# Shaping a nanobody against an ArgP/LysG family regulator

The target is an ArgP/LysG family DNA-binding transcriptional regulator from Acinetobacter sp. SwsAc6, possibly just one domain of it. The binder is a nanobody of 124 residues.

Target sequence: MYTELFTPSFYTVNIATNADSLATWLLPSIKPCLTQHKIIAHFHVDDQSETHLLMQTGLVNASISAEPRAMQGCIAQPLGEMRYRLVANPEFVNTWFSQGLTREALTHAPAIIYNNKDQLHSNLLLQHFGLSPACYPHHVIPSSSAFAEAIFMGLGFGLVPDHQIEQRLKTGQLIDLMPKLNIEITLYWHHWKQQALALDQLTQHLLQHASENMNGAIK

Starting nanobody: QVQLQESGGGLVQAGGSLRLSCAASGRTSTLVAMGWFRQAPGKEREFVAAIDLKLGSTYDADSVKGRFAISRDNAKNTVYLQMNSLKPEDTAVYYCAAAVKYSSPVLEENYAYWGQGTQVTVSS

Predicted structure:
Amino acid sequence: MYTELFTPSFYTVNIATNADSLATWLLPSIKPCLTQHKIIAHFHVDDQSETHLLMQTGLVNASISAEPRAMQGCIAQPLGEMRYRLVANPEFVNTWFSQGLTREALTHAPAIIYNNKDQLHSNLLLQHFGLSPACYPHHVIPSSSAFAEAIFMGLGFGLVPDHQIEQRLKTGQLIDLMPKLNIEITLYWHHWKQQALALDQLTQHLLQHASENMNGAIK
Amino acid sequence: QVQLQESGGGLVQAGGSLRLSCAASGRTSTLVAMGWFRQAPGKEREFVAAIDLKLGSTYDADSVKGRFAISRDNAKNTVYLQMNSLKPEDTAVYYCAAAVKYSSPVLEENYAYWGQGTQVTVSS
């Protein structure tokens, strides 16, 4: 009886994601699945409001998106909520917000935003202060890690995922500017109705585990 | 100048509760934070909890997390430390402190004003 030497080749999946998910909860959530089932991931980063559109181009097999509606031929399933805090380092607060988070201070203090497509910061300031982006200076830093580091060093203030800042908030190395406000986006897993076994395995794993990792639950 | 007056200390059995108060008077509009530190006999003074008087954030040390809660009244001149599930190791002199600049709330050198302290004793 001859048994052919079987070395299972890796199956490659292309996944569209927002930068913050890739920088925080996504890799820890899927590592066991990728390792166990010999899956290679190629990530394509875009804004969370548009990542599902990459499915149309054939560039990706699945996407993490803020869009709740699936396009024809796809399924969109909720993964959980990503929580953000509006933060600045103490020196920045002493310089710009010593009298509190006022409308006047917000017109002068440099904000940091991810890119011009990201409306999370602009909607927050419009809703709570009546300020549009034209009313305040802002840096545009389209990298999740560089964005966070710029805030840590005091270049500006901005919305950072809870996962990246929990310890710094705890020690006061960062100041939460709106501690009573719950700032969340809901993320959805978009995938084809018919997909390869590897994608089915990844899909089931994400649906089971994404929510617990998404908000920095540490044991 | 700002003056801080603690009250509410005393003797309590393990598992019990106490509520400490700190009243600030004087030029209190310059304050950005108030907090509590404690010093047990033979030990260094350690951070317990703090509250941001302008933005509302609270901070607590890991040793008291879930058991102690800092709060303030709406007049913003008095802060409270609610201490629940007290243990003998919580026995210490508790000091109120206040800061005029934003900085790390866990470092005592960042606080400009200090109260006289109030004794908390937790018996087993």

Residues are numbered sequentially along each chain, without an antibody numbering scheme. All structures and binding effects described here are computed, and none has been measured.

The site joins two stretches of the target, P90 to L101 and L169 to P179, each part helix and part loop. It offers nonpolar side chains such as V93, I175 and L177, exposed backbone, and charges at K170 and D176. The starting nanobody meets it with L55, S57 and Y59 from CDR2 and Y102, S104 and P105 from CDR3, while framework residue D62 forms a salt bridge with the target's K170.

Each candidate mutates the working design, the best nanobody so far, and is compared with it.

## T30S + A33G + K54R

What happens when two CDR1 residues shrink and a CDR2 lysine becomes arginine? The binder's T30 and A33 have no lasting contact with the target, and K54 only grazes the target's S98 and G100.

Predicted affinity rises, and all three mutations enter the working design. R54 hydrogen-bonds to the target's N94 and rests against S98, while S30 and G33 stay out of contact. Nearby contacts shift, and the binder's S57 loses a hydrogen bond to the backbone of target D176. Arginine's longer reach may help, but the mutations arrive together, so none can take the credit.

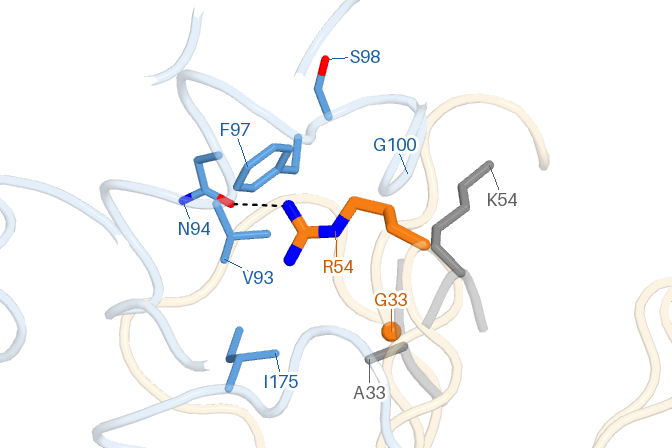
K54R and A33G near target residues N94, S98 and G100, with old side chains in gray, new ones in orange and the target's residues in blue. Throughout, dashed lines are the polar contacts of just the one model drawn; a bond that most other predictions lack is treated as absent in the text.

## S57D + S104F + V106P

How does the interface respond to a new acid, an aromatic ring and a proline at once? The binder's S57 lies against the target's D176 and P179, S104 hydrogen-bonds to the backbone of T171, and V106 leans on T171.

The modelled interface deteriorates sharply, and the candidate is dropped. It has no reliable binding pose, so there are no new contacts to read. Repulsion from D176 or a stiffened CDR3 could be responsible, but this candidate cannot separate them.

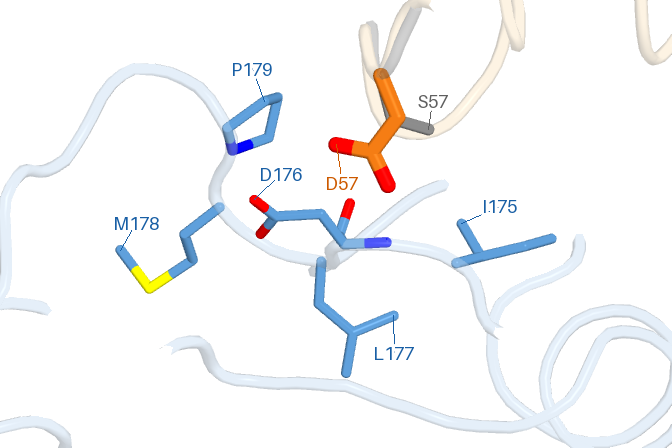
S57D, laid onto the working design's pose, beside target residues D176 and P179.

## P105E

What does exchanging a CDR3 proline for glutamate do? The binder's P105 sits against the target's G172.

Predicted affinity falls steeply, so proline stays. Again the nanobody cannot be placed with confidence. Proline restricts the backbone and may hold CDR3 in a useful shape, whereas glutamate adds both flexibility and charge.

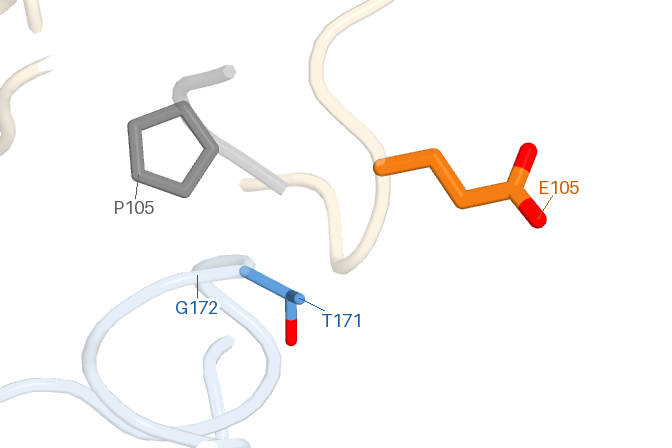
P105E, laid onto the working design's pose, near target residues T171 and G172.

## D52Y

What if an aspartate in CDR2 becomes tyrosine? The binder's D52 makes only glancing contact with the target's I175.

The modelled interface improves greatly, and D52Y is carried forward. Y52 packs against I175, and the binder's S57 regains its hydrogen bond to the D176 backbone. R54 leaves the target's N94 and S98 for Q99. The likely reason for the gain is that an aromatic ring can cover isoleucine's nonpolar surface, while a short, charged side chain prefers water.

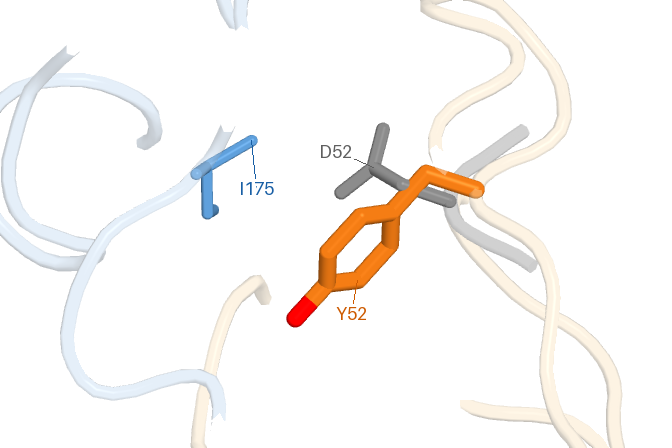
D52Y beside the target's I175.

## Y52S + Y59H + S103L

What follows from making two tyrosines smaller and a serine larger? The binder's Y52 covers the target's I175, Y59 lies over G172, and S103 brushes P90 and G172.

A large fall in predicted affinity leaves the working design unchanged. S52 has no persistent contact, and L103 only skims P90. H59 still lies over G172 and adds a hydrogen bond to the target's L169 backbone. Uncovering I175 is a plausible cause, given the result of D52Y, although the other mutations may contribute.

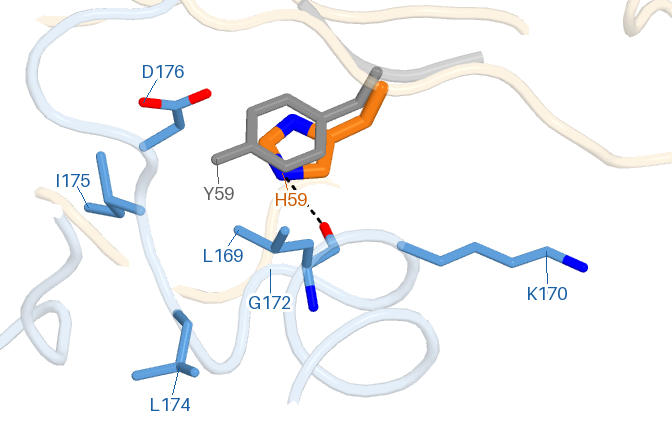
Y59H among target residues L169, G172 and L174.

## S104D

How does aspartate compare with serine at this point in CDR3? The binder's S104 hydrogen-bonds to the backbone of the target's T171.

The modelled interface deteriorates, and serine is kept. D104 loses the bond and hardly reaches T171. Backbone carbonyls at the end of a helix carry partial negative charge, so an acid may be unwelcome here.

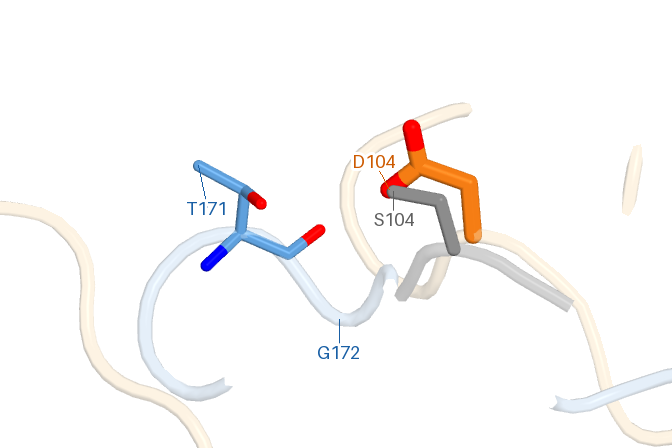
S104D next to target residues T171 and G172.

## S104F

And what about phenylalanine in the same place? The residue replaced is again S104, with its bond to the target's T171 backbone.

Predicted affinity is essentially unchanged, and the working design keeps serine. F104 gives up the hydrogen bond and settles against the target's Q173, which may compensate. The bond therefore seems replaceable, suggesting that aspartate's trouble lies partly in its charge.

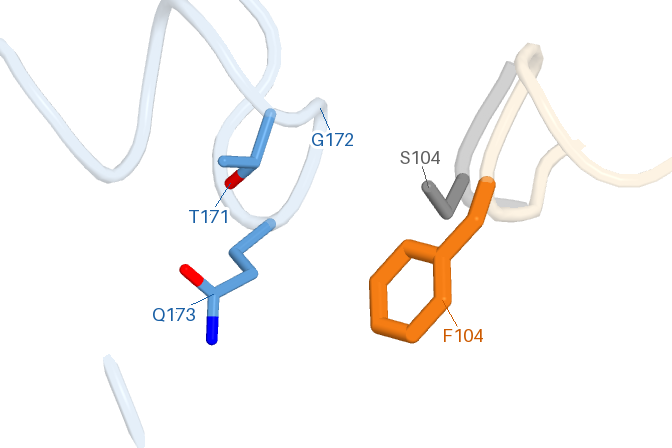
S104F with target residues T171, G172 and Q173.

## L55W

What does a larger hydrophobic side chain do at position 55? The binder's L55 nestles against the target's G100 and L177.

Predicted affinity drops heavily, and leucine remains. W55 keeps those contacts and also reaches V93, F97, L101 and I175, but the binder's S57 loses its bond to the D176 backbone. The bulky ring may push CDR2 out of position. Touching more of the target does not guarantee a better fit.

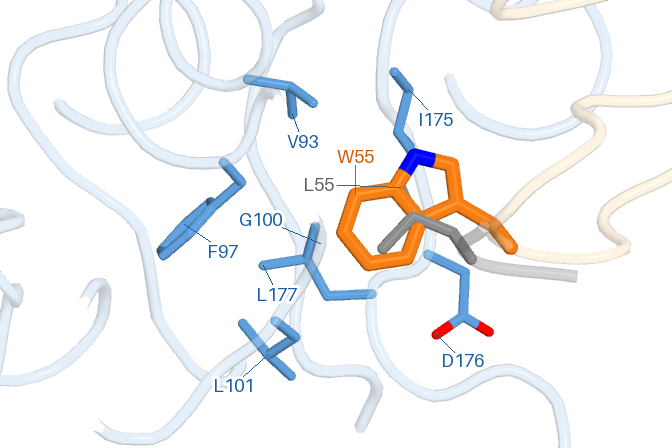
L55W among target residues V93, F97, G100, L101, I175 and L177.

## Y102V

How does valine fare in place of the CDR3 tyrosine? The binder's Y102 touches the target's P90, V93, N94, S98 and I175, and its backbone hydrogen-bonds to N94.

The modelled interface deteriorates badly, so tyrosine is retained. V102 preserves the backbone bond and the contacts with P90, V93 and N94, but no longer reaches S98 or I175. The long ring probably matters because it spans both stretches of the site.

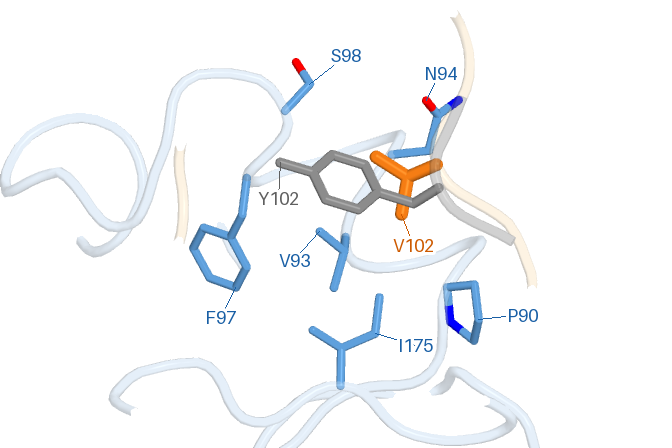
Y102V facing target residues P90, V93, N94, S98 and I175.

## S57Y

What happens with an aromatic ring at position 57? The binder's S57 hydrogen-bonds to the backbone of the target's D176.

There is a steep fall in predicted affinity, and the candidate is set aside. Y57 lies against L169, D176 and P179 but lacks that bond. The binder's L55 also parts from target L177, and P105 from G172, suggesting that the ring disturbs how the whole nanobody sits.

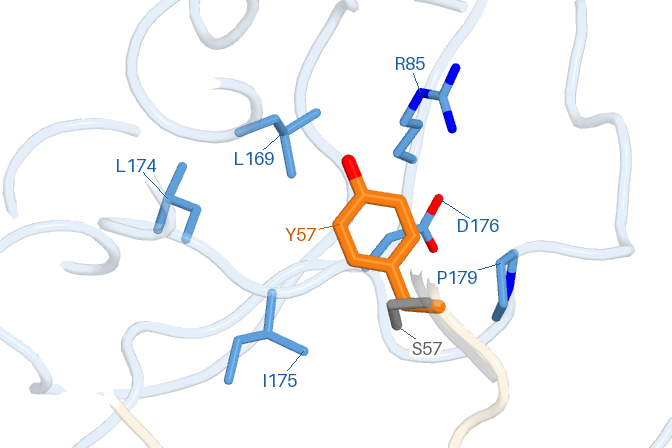
S57Y near target residues L169, D176 and P179.

## S57K

How does a positive charge behave there, close to an acid? Lysine replaces the same serine, which bonds to the target's D176 backbone.

Here too the modelled interface deteriorates greatly, and serine stays. K57 touches P179 without forming either the backbone bond or a salt bridge to D176, and the binder's P105 leaves G172. Lysine is probably too long to use the spot that serine occupies.

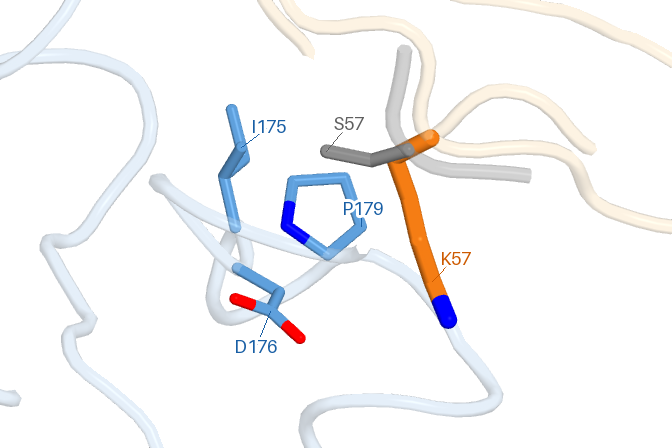
S57K near target residues D176 and P179.

## S57D

What about aspartate at 57, this time alone? It is much closer in size to S57, the partner of the target's D176 backbone.

Predicted affinity falls a long way, and the mutation is rejected. D57 keeps the backbone bond and touches D176 and P179, but puts its negative charge close to that of D176. The binder's L55 also loses contact with target G100. Repulsion is the likely cost, and it may have contributed to the result of S57D + S104F + V106P. Taken together, the substitutions suggest that this position needs a small, uncharged side chain.

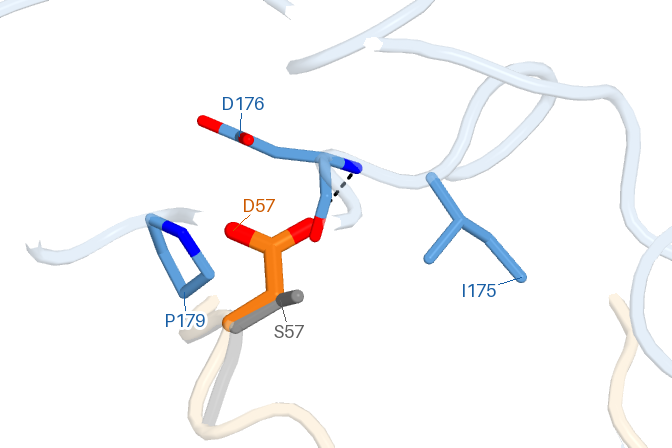
S57D beside target residues I175, D176 and P179.

## A99L

What comes of enlarging an alanine at the base of CDR3? The binder's A99 has no regular contact with the target.

The modelled interface improves, and A99L joins the working design. L99 also stays clear of the target, so its own contacts do not explain the gain. Elsewhere, the binder's Y59 gains a hydrogen bond to the target's L174 backbone, S104 meets G172 as P105 leaves it, and V106 rests on T171. Leucine may support the loops from within the nanobody.

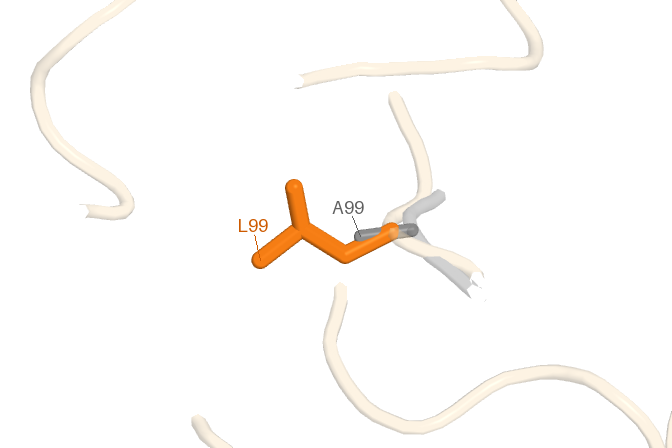
A99L, with no target residue close enough to be drawn.

## Y59R + Y102W + V106L

What if three contact residues change together? The binder's Y59 lies over the target's G172 and bonds to the L174 backbone. Y102 touches P90, V93, N94 and I175, with a backbone bond to N94, and V106 leans on T171.

Predicted affinity drops sharply, and the working design stands. No dependable pose emerges, so the cause is uncertain. Crowding by the larger side chains and the new charge at 59 are both possible.

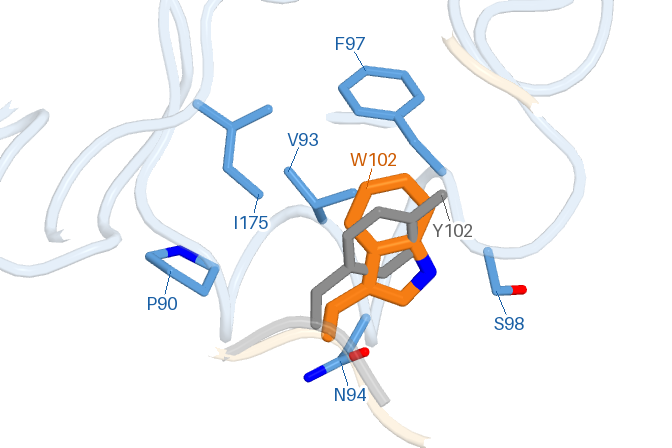
Y102W near target residues P90, V93, N94 and I175.

## The final design

The best design carries T30S + A33G + D52Y + K54R + A99L. Its predicted affinity is far higher than that of the starting nanobody, and its interface is modelled with confidence.

Final nanobody: QVQLQESGGGLVQAGGSLRLSCAASGRTSSLVGMGWFRQAPGKEREFVAAIYLRLGSTYDADSVKGRFAISRDNAKNTVYLQMNSLKPEDTAVYYCAALVKYSSPVLEENYAYWGQGTQVTVSS

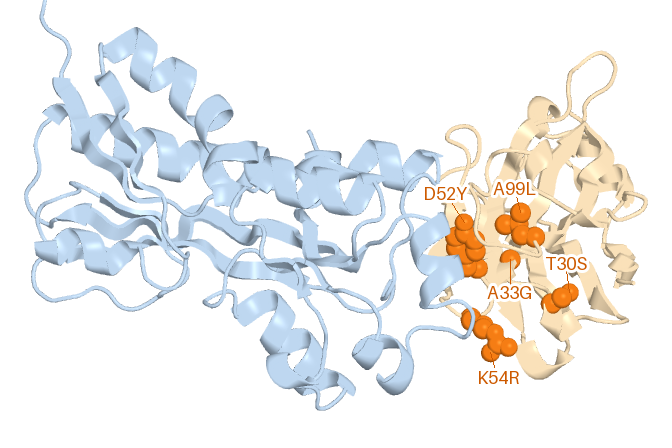
The final complex, with the target in pale blue, the binder in pale orange and side chains that differ from the start as orange spheres.

## What this target wants from a binder

The predictions favor aromatic cover for the target's I175, supplied by tyrosines at binder positions 52 and 102, with Y102 also reaching the helix at P90, V93 and N94. They favor a medium-sized nonpolar residue at 55 against the target's G100, and a small, neutral serine at 57 bonding to the D176 backbone. Behind the interface, they prefer leucine to alanine at 99 and proline to glutamate at 105 for the support these may give CDR3. Position 104 accepts either serine or phenylalanine.

The final model also pairs the binder's R54 with target Q99, Y59 with G172 and L174, V106 with T171, and D62 with K170, though no candidate tests these individually.

The predictions disfavor acids at binder positions 52, 57, 104 and 105, long or bulky side chains at 57, tryptophan at 55, and shrinking the tyrosine at 102. Extra contacts seem to help only when the surrounding fit is preserved.